Substitutions in a nanobody against methylated-DNA--[protein]-cysteine S-methyltransferase

The target was methylated-DNA--[protein]-cysteine S-methyltransferase, as represented by this sequence: MNNLRNKVLKLTSGIPKGNITTYKILAEKLGTKAYRAVGTALKNNPTPIIIPCHRVVKSNGELGEFSSKVYKKEDLLREEGIEIKNNRIVDFKEKLYRF

The starting binder was this nanobody, numbered sequentially along its chain: EVQLVESGGGVVQPGGSLRLSCAASGFTFSDYFMSWVRQAPGKGPEWVSSIMEDGEFKLYADSVKGRFTISRDNSKNTLYLQMNSLRPEDTALYYCARDHKLLLRLLKGYSSQGTLVTVSS

Backbone model:
């Protein structure tokens, strides 16, 4: 029922501050190609910031969506020392975390 | 109707312990991620801890890590917070929440009265 969401959130909780990963890497770690379902799981994160769904971005380095009315994904990432330019992670490959 | 009723608060000296309970009704408790949130006098709400539906994954704010333990008993529809090594800074009204996104919006709107913890010498 919520098995995929919980697995996604567990993996996401392990992404270090100052790093990012991608929806694709998360899905591959879980042995699935259900990229949309991974995105939905992160959108339904019950504890944003605490489970750092803001650290999950698109494979092309674009930020992607972040469902918070209080926080901007860009601001959270910059606070962690990640530079963003034109909605893309600067030095994307250097910041990339693989499980 | 959804109800969350907190209990177990009280007055305790620094270094003391308390165990909070949250009795849940009106929904399938075992389907929901649950959280403890606290609000100190004159301050905004602060997330304390969360626990996944099956109890296997627990998260803590840095300020309470190592001192507080969240747990749940799905057969009793009850959420718990064991608070050890209490400090004056832990003084707050404690709430349980079914959806911690409400932390960002709604402690002013409160679905319950919470349980008061006062830590003073």
């Amino acid at each position: 029922m919520n098995n995929l969401r919980n697995k996604v959130l567990k993996l996401t909780s392990g992404i270090p501050k100052g790093n990012i990963t991608t929806y694709k890497i998360l899905a591959e770690k879980l042995g699935t190609k259900a990229y949309r379902a991974v995105g939905t799981a992160l959108k339904n994160n019950p504890t944003p910031i605490i489970i750092p769904c803001h650290r999950v971005v698109k494979s092309n380095g674009e930020l992607g969506e972040f469902s918070s009315k209080v926080y901007k994904k860009e601001d959270l990432l910059r606070e962690e020392g990640i530079e963003i330019k034109n909605n893309r992670i600067v030095d994307f490959k250097e910041k990339l975390y693989r499980f | 109707e959804v109800q969350l009723v907190e209990s177990g608060g009280g007055v305790v000296q620094p270094g003391g312990s308390l165990r909070l309970s949250c009795a849940a009704s009106g929904f399938t408790f075992s389907d929901y991620f649950m959280s403890w949130v606290r609000q100190a006098p004159g301050k905004g709400p602060e997330w304390v801890s969360s626990i996944m539906e099956d109890g296997e994954f627990k998260l803590y704010a840095d300020s309470v890590k190592g001192r507080f333990t969240i747990s749940r008993d799905n057969s009793k529809n009850t959420l718990y917070l064991q608070m050890n090594s209490l400090r004056p800074e832990d003084t707050a009204l404690y709430y349980c929440a079914r959806d911690h996104k409400l932390l960002l919006r709604l402690l002013k709107g409160y679905s319950s009265q919470g349980t008061l913890v006062t830590v003073s010498s």

All structures and binding effects described here were predicted by computation, and none was measured.

The first candidate carried S50R. The starting design, which served as the reference, could not be placed reliably on the target, so binder Ser50 had no assignable contacts. In the prediction, S50R appeared detrimental to binding and was dropped. The placement remained uncertain, leaving no contacts to explain the result.

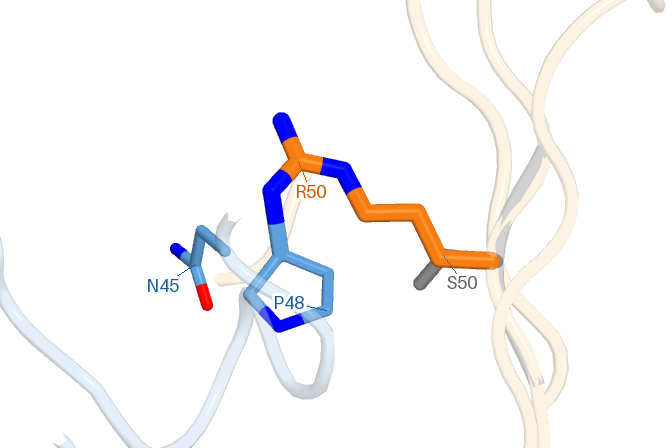
S50R near target Asn45 and Pro48, with the old binder laid onto the new pose, the old side chain in gray, the new in orange and target residues in blue. Throughout, dashed lines are the polar contacts of just the one model drawn; a bond that most other predictions lack is treated as absent in the text.

The binder was next altered by F57E and L104W, at positions whose partners were also unknown. Its predicted grip on the target was thereby loosened, and the pair was discarded. No dependable pose emerged, and the effect of the added charge could not be separated from that of the bulkier tryptophan.

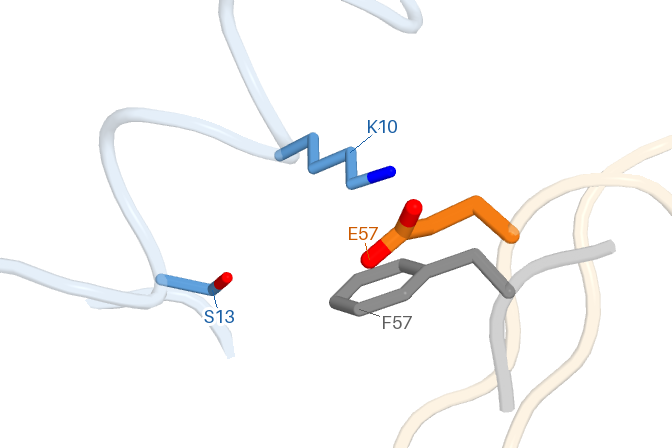
F57E beside target Lys10 and Ser13.

L59V shortened binder Leu59, which likewise had no defined partner. The L59V variant lost predicted affinity, so the starting design remained the reference. Without a settled pose, there was no structural explanation.

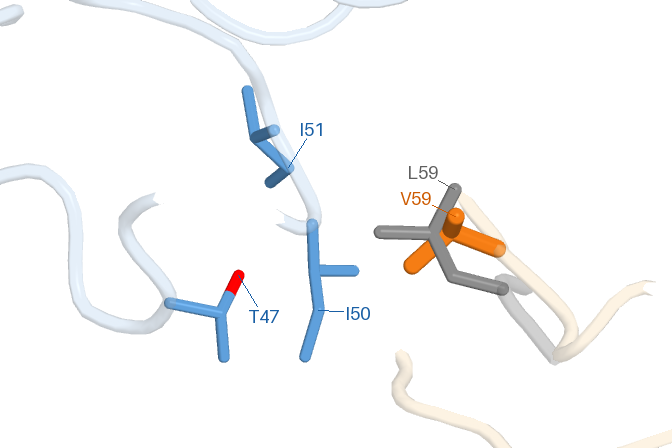
L59V with target Thr47, Ile50 and Ile51.

M52F put an aromatic ring in place of the binder's flexible Met52, whose contacts were undefined. On this prediction, M52F would make binding stronger, and the candidate became the reference. The binder now took a definite position, with Phe52 against target Asn6, Leu9 and Ile51. The rigid ring probably supplied a nonpolar surface spanning the target's helix, which carried Asn6 and Leu9, and its loop, which carried Ile51.

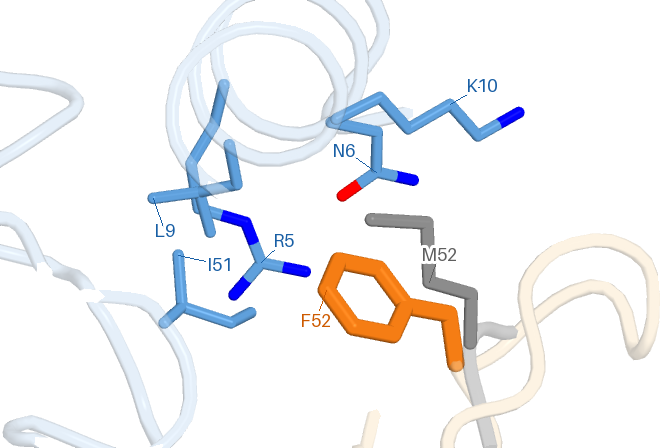
M52F among target Arg5, Asn6, Leu9, Lys10 and Ile51.

E53D and L102P came together. Binder Glu53 had formed a salt bridge with target Arg5, while Leu102 had no consistent partner. Compared with the reference, the pair was predicted to enhance affinity greatly, and both were carried forward. Asp53 kept the salt bridge and added a hydrogen bond to target Asn6, whereas Pro102 made no lasting contact. The pose shifted: binder Phe33 moved from target Thr47 to Asn6 and Leu9, binder Phe52 reached target Lys10, and binder His100 left target Pro48. The shorter acid may have drawn the helix closer, and proline may have stiffened its own loop, but neither was tested alone.

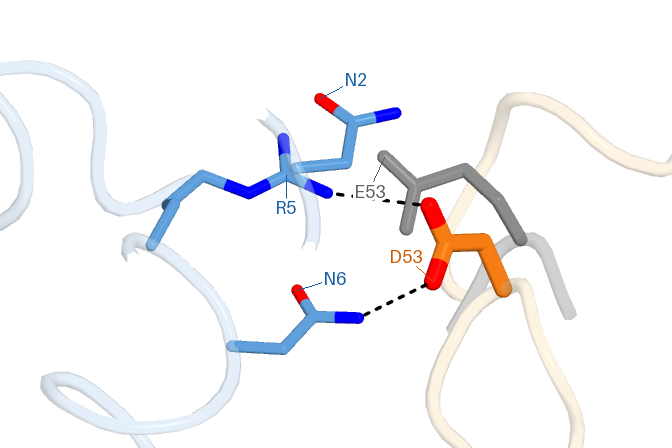
E53D with target Asn2, Arg5 and Asn6.

L59F enlarged binder Leu59, which now rested against target Ile51. The substitution appeared highly detrimental to modelled binding and was rejected. The binder no longer had a reliable placement, perhaps because the ring did not fit the space that leucine had occupied.

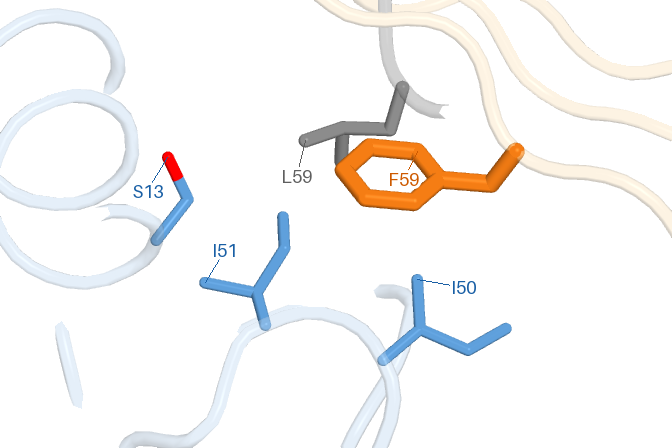
L59F near target Ser13, Ile50 and Ile51.

The binder was then altered by S50L and K101V. Its Ser50 had made no regular contact, and Lys101 had only grazed target Pro46. The computed grip tightened, and this candidate became the reference. Leu50 lay against target Ile51 and Val101 against target Tyr71. Binder Phe33 gained target Thr47 and Ile51, while binder Leu59 moved from target Ile51 to Ser13. Both substitutions replaced polar side chains with nonpolar ones facing hydrophobic loop residues, so either or both could have helped.

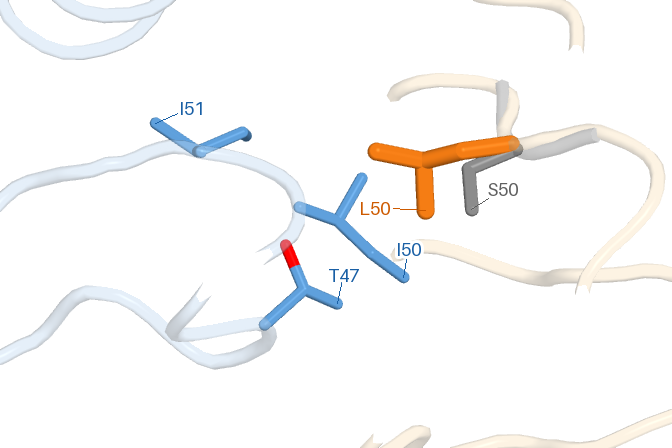
S50L with target Thr47, Ile50 and Ile51.

F33A removed the ring of binder Phe33, which had touched Arg5, Asn6 and Leu9 in the target's helix and Pro46, Thr47 and Ile51 in its loop. The F33A variant suffered a large loss of predicted affinity and was set aside. Ala33 reached only Pro46, and binder Phe52 and Leu59 lost target Lys10 and Ser13, respectively. A methyl group was presumably too small to span helix and loop or to support the neighboring contacts.

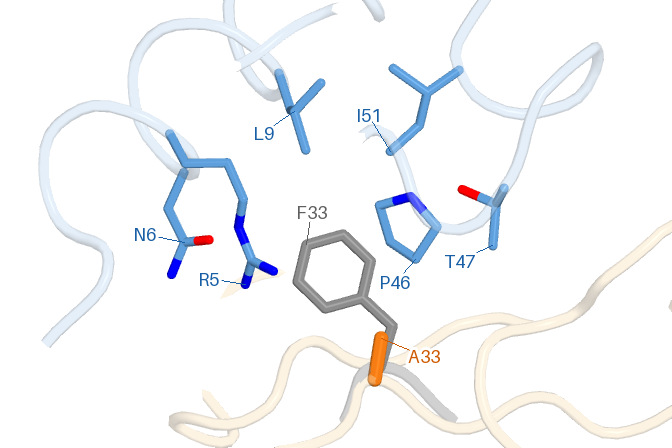
F33A among target Arg5, Asn6, Leu9, Pro46, Thr47 and Ile51.

L103I moved the branch point of binder Leu103, which lay against target Tyr71. On this prediction, L103I would make binding little different, and the reference kept leucine. Ile103 met the same tyrosine, suggesting that either aliphatic shape could cover the ring.

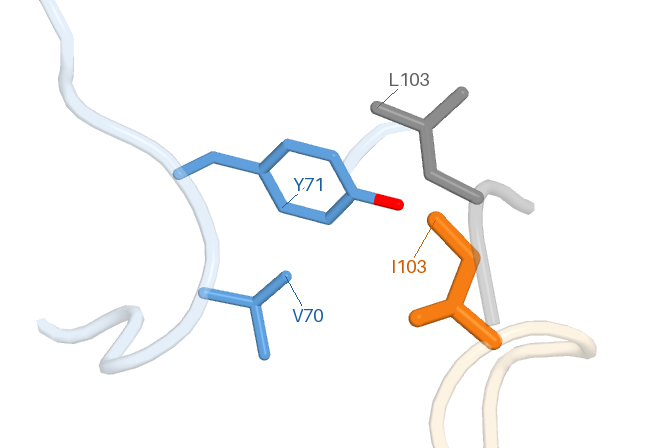
L103I beside target Val70 and Tyr71, with the old binder laid onto the new pose.

H100F replaced binder His100, which only brushed target Thr47 and Ile50. Compared with the reference, H100F was predicted to enhance affinity, and it was adopted. Phe100 touched the same residues just as lightly, and binder Phe33 lost target Thr47, so the contacts did not explain the gain. A less polar ring may simply have suited these surroundings better.

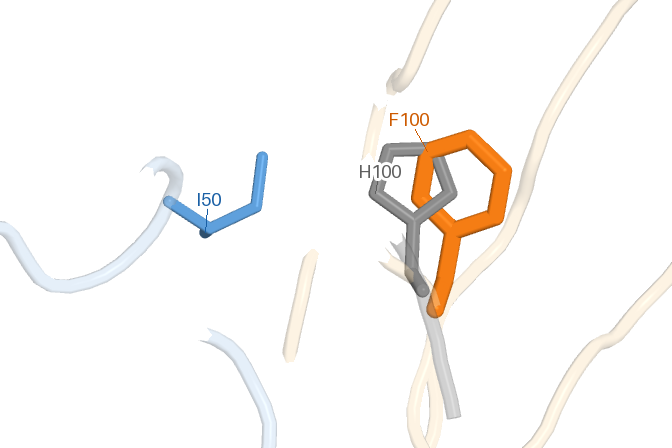
H100F beside target Ile50.

L50F introduced a ring at binder Leu50, which by now sat against target Ile50 and Ile51. It appeared strongly detrimental to predicted binding, and leucine stayed. Phe50 touched target Thr47 and Ile51 but not Ile50, and binder Phe100 also settled against Thr47. Meanwhile, binder Phe33, Leu59 and Pro102 lost target Ile51, Ser13 and Ile49, respectively. The larger side chain probably disturbed a close fit along the loop.

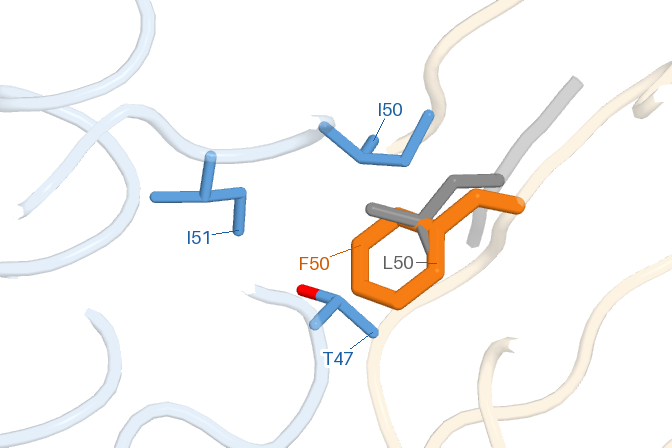
L50F with target Thr47, Ile50 and Ile51.

In another candidate, the binder was altered by L50W and F52I. Leu50 had contacted target Ile50 and Ile51, and Phe52 had covered target Asn6, Leu9, Lys10 and Ile51. The modelled grip loosened, and neither change was kept. Trp50 retained both isoleucines and added packing and a hydrogen bond with target Thr47, but Ile52 reached only Asn6. Binder Phe33 traded target Asn6 and Ile51 for Thr47, and binder Asp53 lost its hydrogen bond to Asn6. Losses along the helix plausibly outweighed gains on the loop, although each substitution's share was unknown.

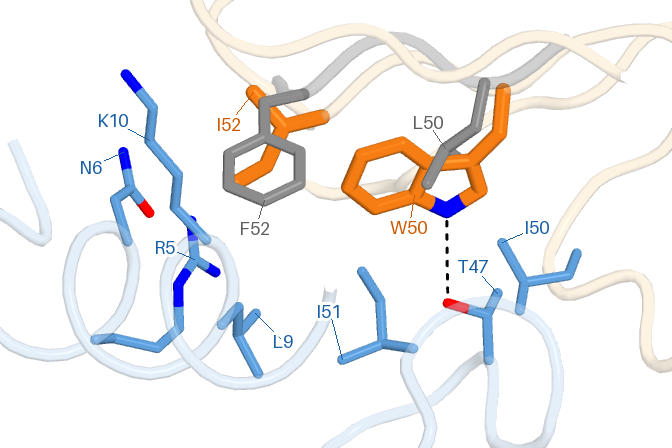
L50W and F52I among target Arg5, Asn6, Leu9, Lys10, Thr47, Ile50 and Ile51.

D99L exchanged binder Asp99, which rested on target Pro46, for a nonpolar residue of similar shape. The D99L variant lost computed affinity and was dropped. Leu99 scarcely reached the proline. Aspartate may have helped shape the binder's loop for that contact, a role that added hydrophobicity would not replace.

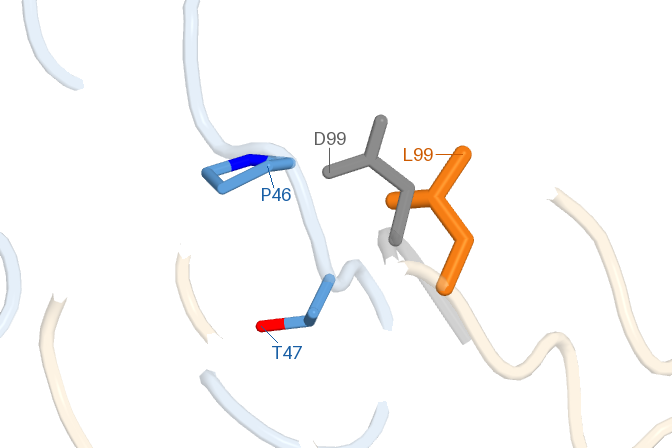
D99L near target Pro46 and Thr47.

F52N was paired with R105K. Binder Phe52 had lain across target Asn6, Leu9, Lys10 and Ile51, whereas Arg105 had no persistent partner. On this prediction, the pair would make binding much weaker, so the reference stood. Asn52 merely skimmed Asn6, and Lys105 found no stable contact. Binder Phe57 gained target Ile51, but binder Phe33 lost target Arg5 and Asn6, and binder Leu50 lost target Ile50. Replacing a broad ring with a small polar amide was the likelier cause, though it was not isolated.

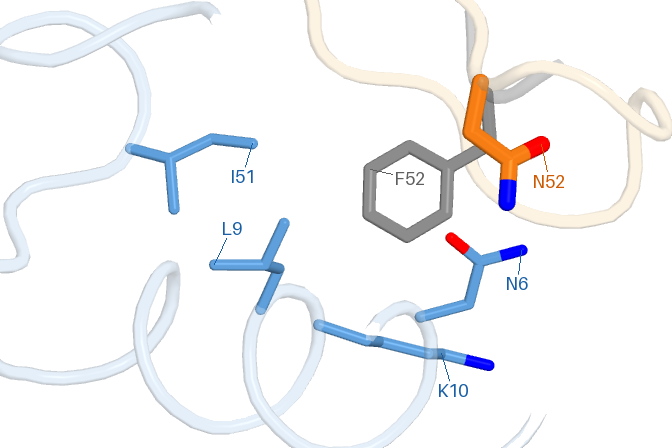
F52N with target Asn6, Leu9, Lys10 and Ile51.

F57E was then tried alone, with binder Phe57 lying against target Lys10 and Ser13. Compared with the reference, it was predicted to reduce affinity and was not retained. Glu57 still touched Lys10 and formed a salt bridge with it, but lost Ser13. Binder Leu59 also took over target Ile51 from binder Leu50. A salt bridge competes with water, and this one probably did not repay the loss of aromatic packing.

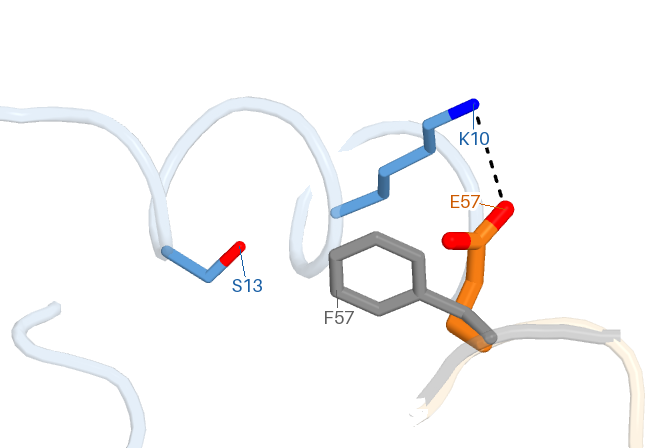
F57E with target Lys10 and Ser13.

L59N and R105F changed binder Leu59, which touched target Ser13, and Arg105, which had no regular contact. Together they appeared severely detrimental to predicted binding and were rejected. Asn59 met target Ile50, while Phe105 remained without a consistent partner. The pose shifted, giving binder Asp31 a backbone hydrogen bond to target Asn6 and bringing target Lys10 against binder Phe33 and into a salt bridge with binder Asp53. However, Phe33 lost target Arg5 and Pro46, and binder Leu50 lost target Ile50. The new polar contacts apparently could not make up for that packing, though neither substitution could be blamed alone.

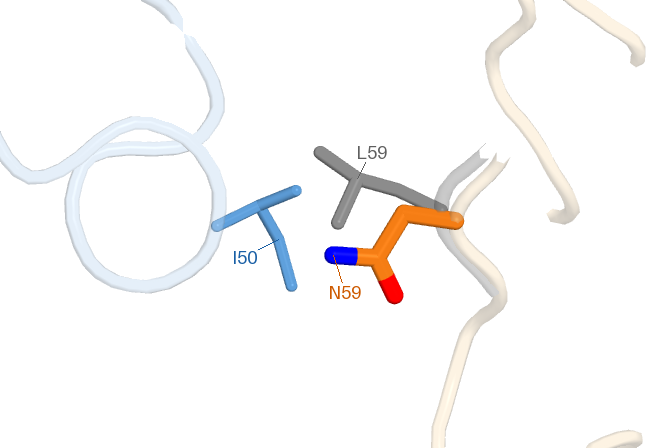
L59N beside target Ile50, with the old binder laid onto the new pose.

The best design overall carried S50L, M52F, E53D, H100F, K101V and L102P. It had a confidently modelled interface and was predicted to bind far better than the starting nanobody.

Its sequence was: EVQLVESGGGVVQPGGSLRLSCAASGFTFSDYFMSWVRQAPGKGPEWVSLIFDDGEFKLYADSVKGRFTISRDNSKNTLYLQMNSLRPEDTALYYCARDFVPLLRLLKGYSSQGTLVTVSS

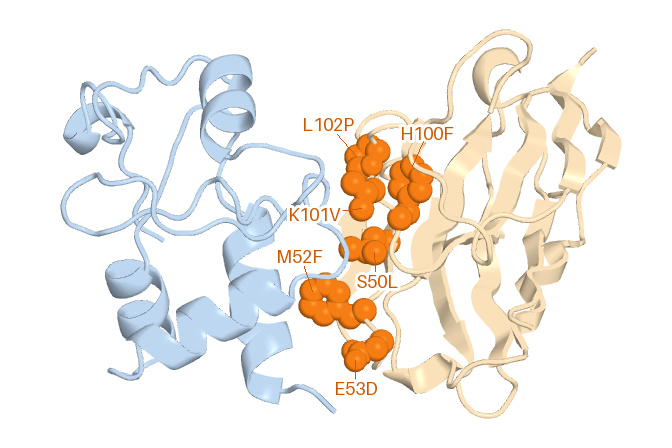
The whole final complex, with the target in pale blue, the binder in pale orange and side chains that differ from the start as orange spheres.

Taken together, the predictions favored a binder that spanned the target's helix and loop with aromatic rings at positions 33 and 52, both reaching target Asn6, Leu9 and Ile51. Along the helix, the preferred design used short acids: Asp53 paired with target Arg5, and both Asp53 and Asp54 hydrogen-bonded to target Asn6. Binder Phe57 covered target Lys10 and Ser13, with binder Leu59 also on Ser13.

Against the target's loops, the predictions favored mostly nonpolar side chains. Binder Trp47, Leu50 and Pro102 gathered around target Ile50, and binder Val101 met target Pro48 and Tyr71. Binder Leu103 added packing and a backbone hydrogen bond to Tyr71, with isoleucine serving about equally well. Phenylalanine was preferred to histidine at binder position 100, but aspartate to leucine at 99. The changes to avoid in the binder were removing the rings at 33, 52 or 57, putting an aromatic residue or arginine at 50, and replacing Leu59 with a smaller, larger or polar residue, although some of this evidence came from paired substitutions. New hydrogen bonds or salt bridges did not improve predicted binding when they came at the cost of established packing.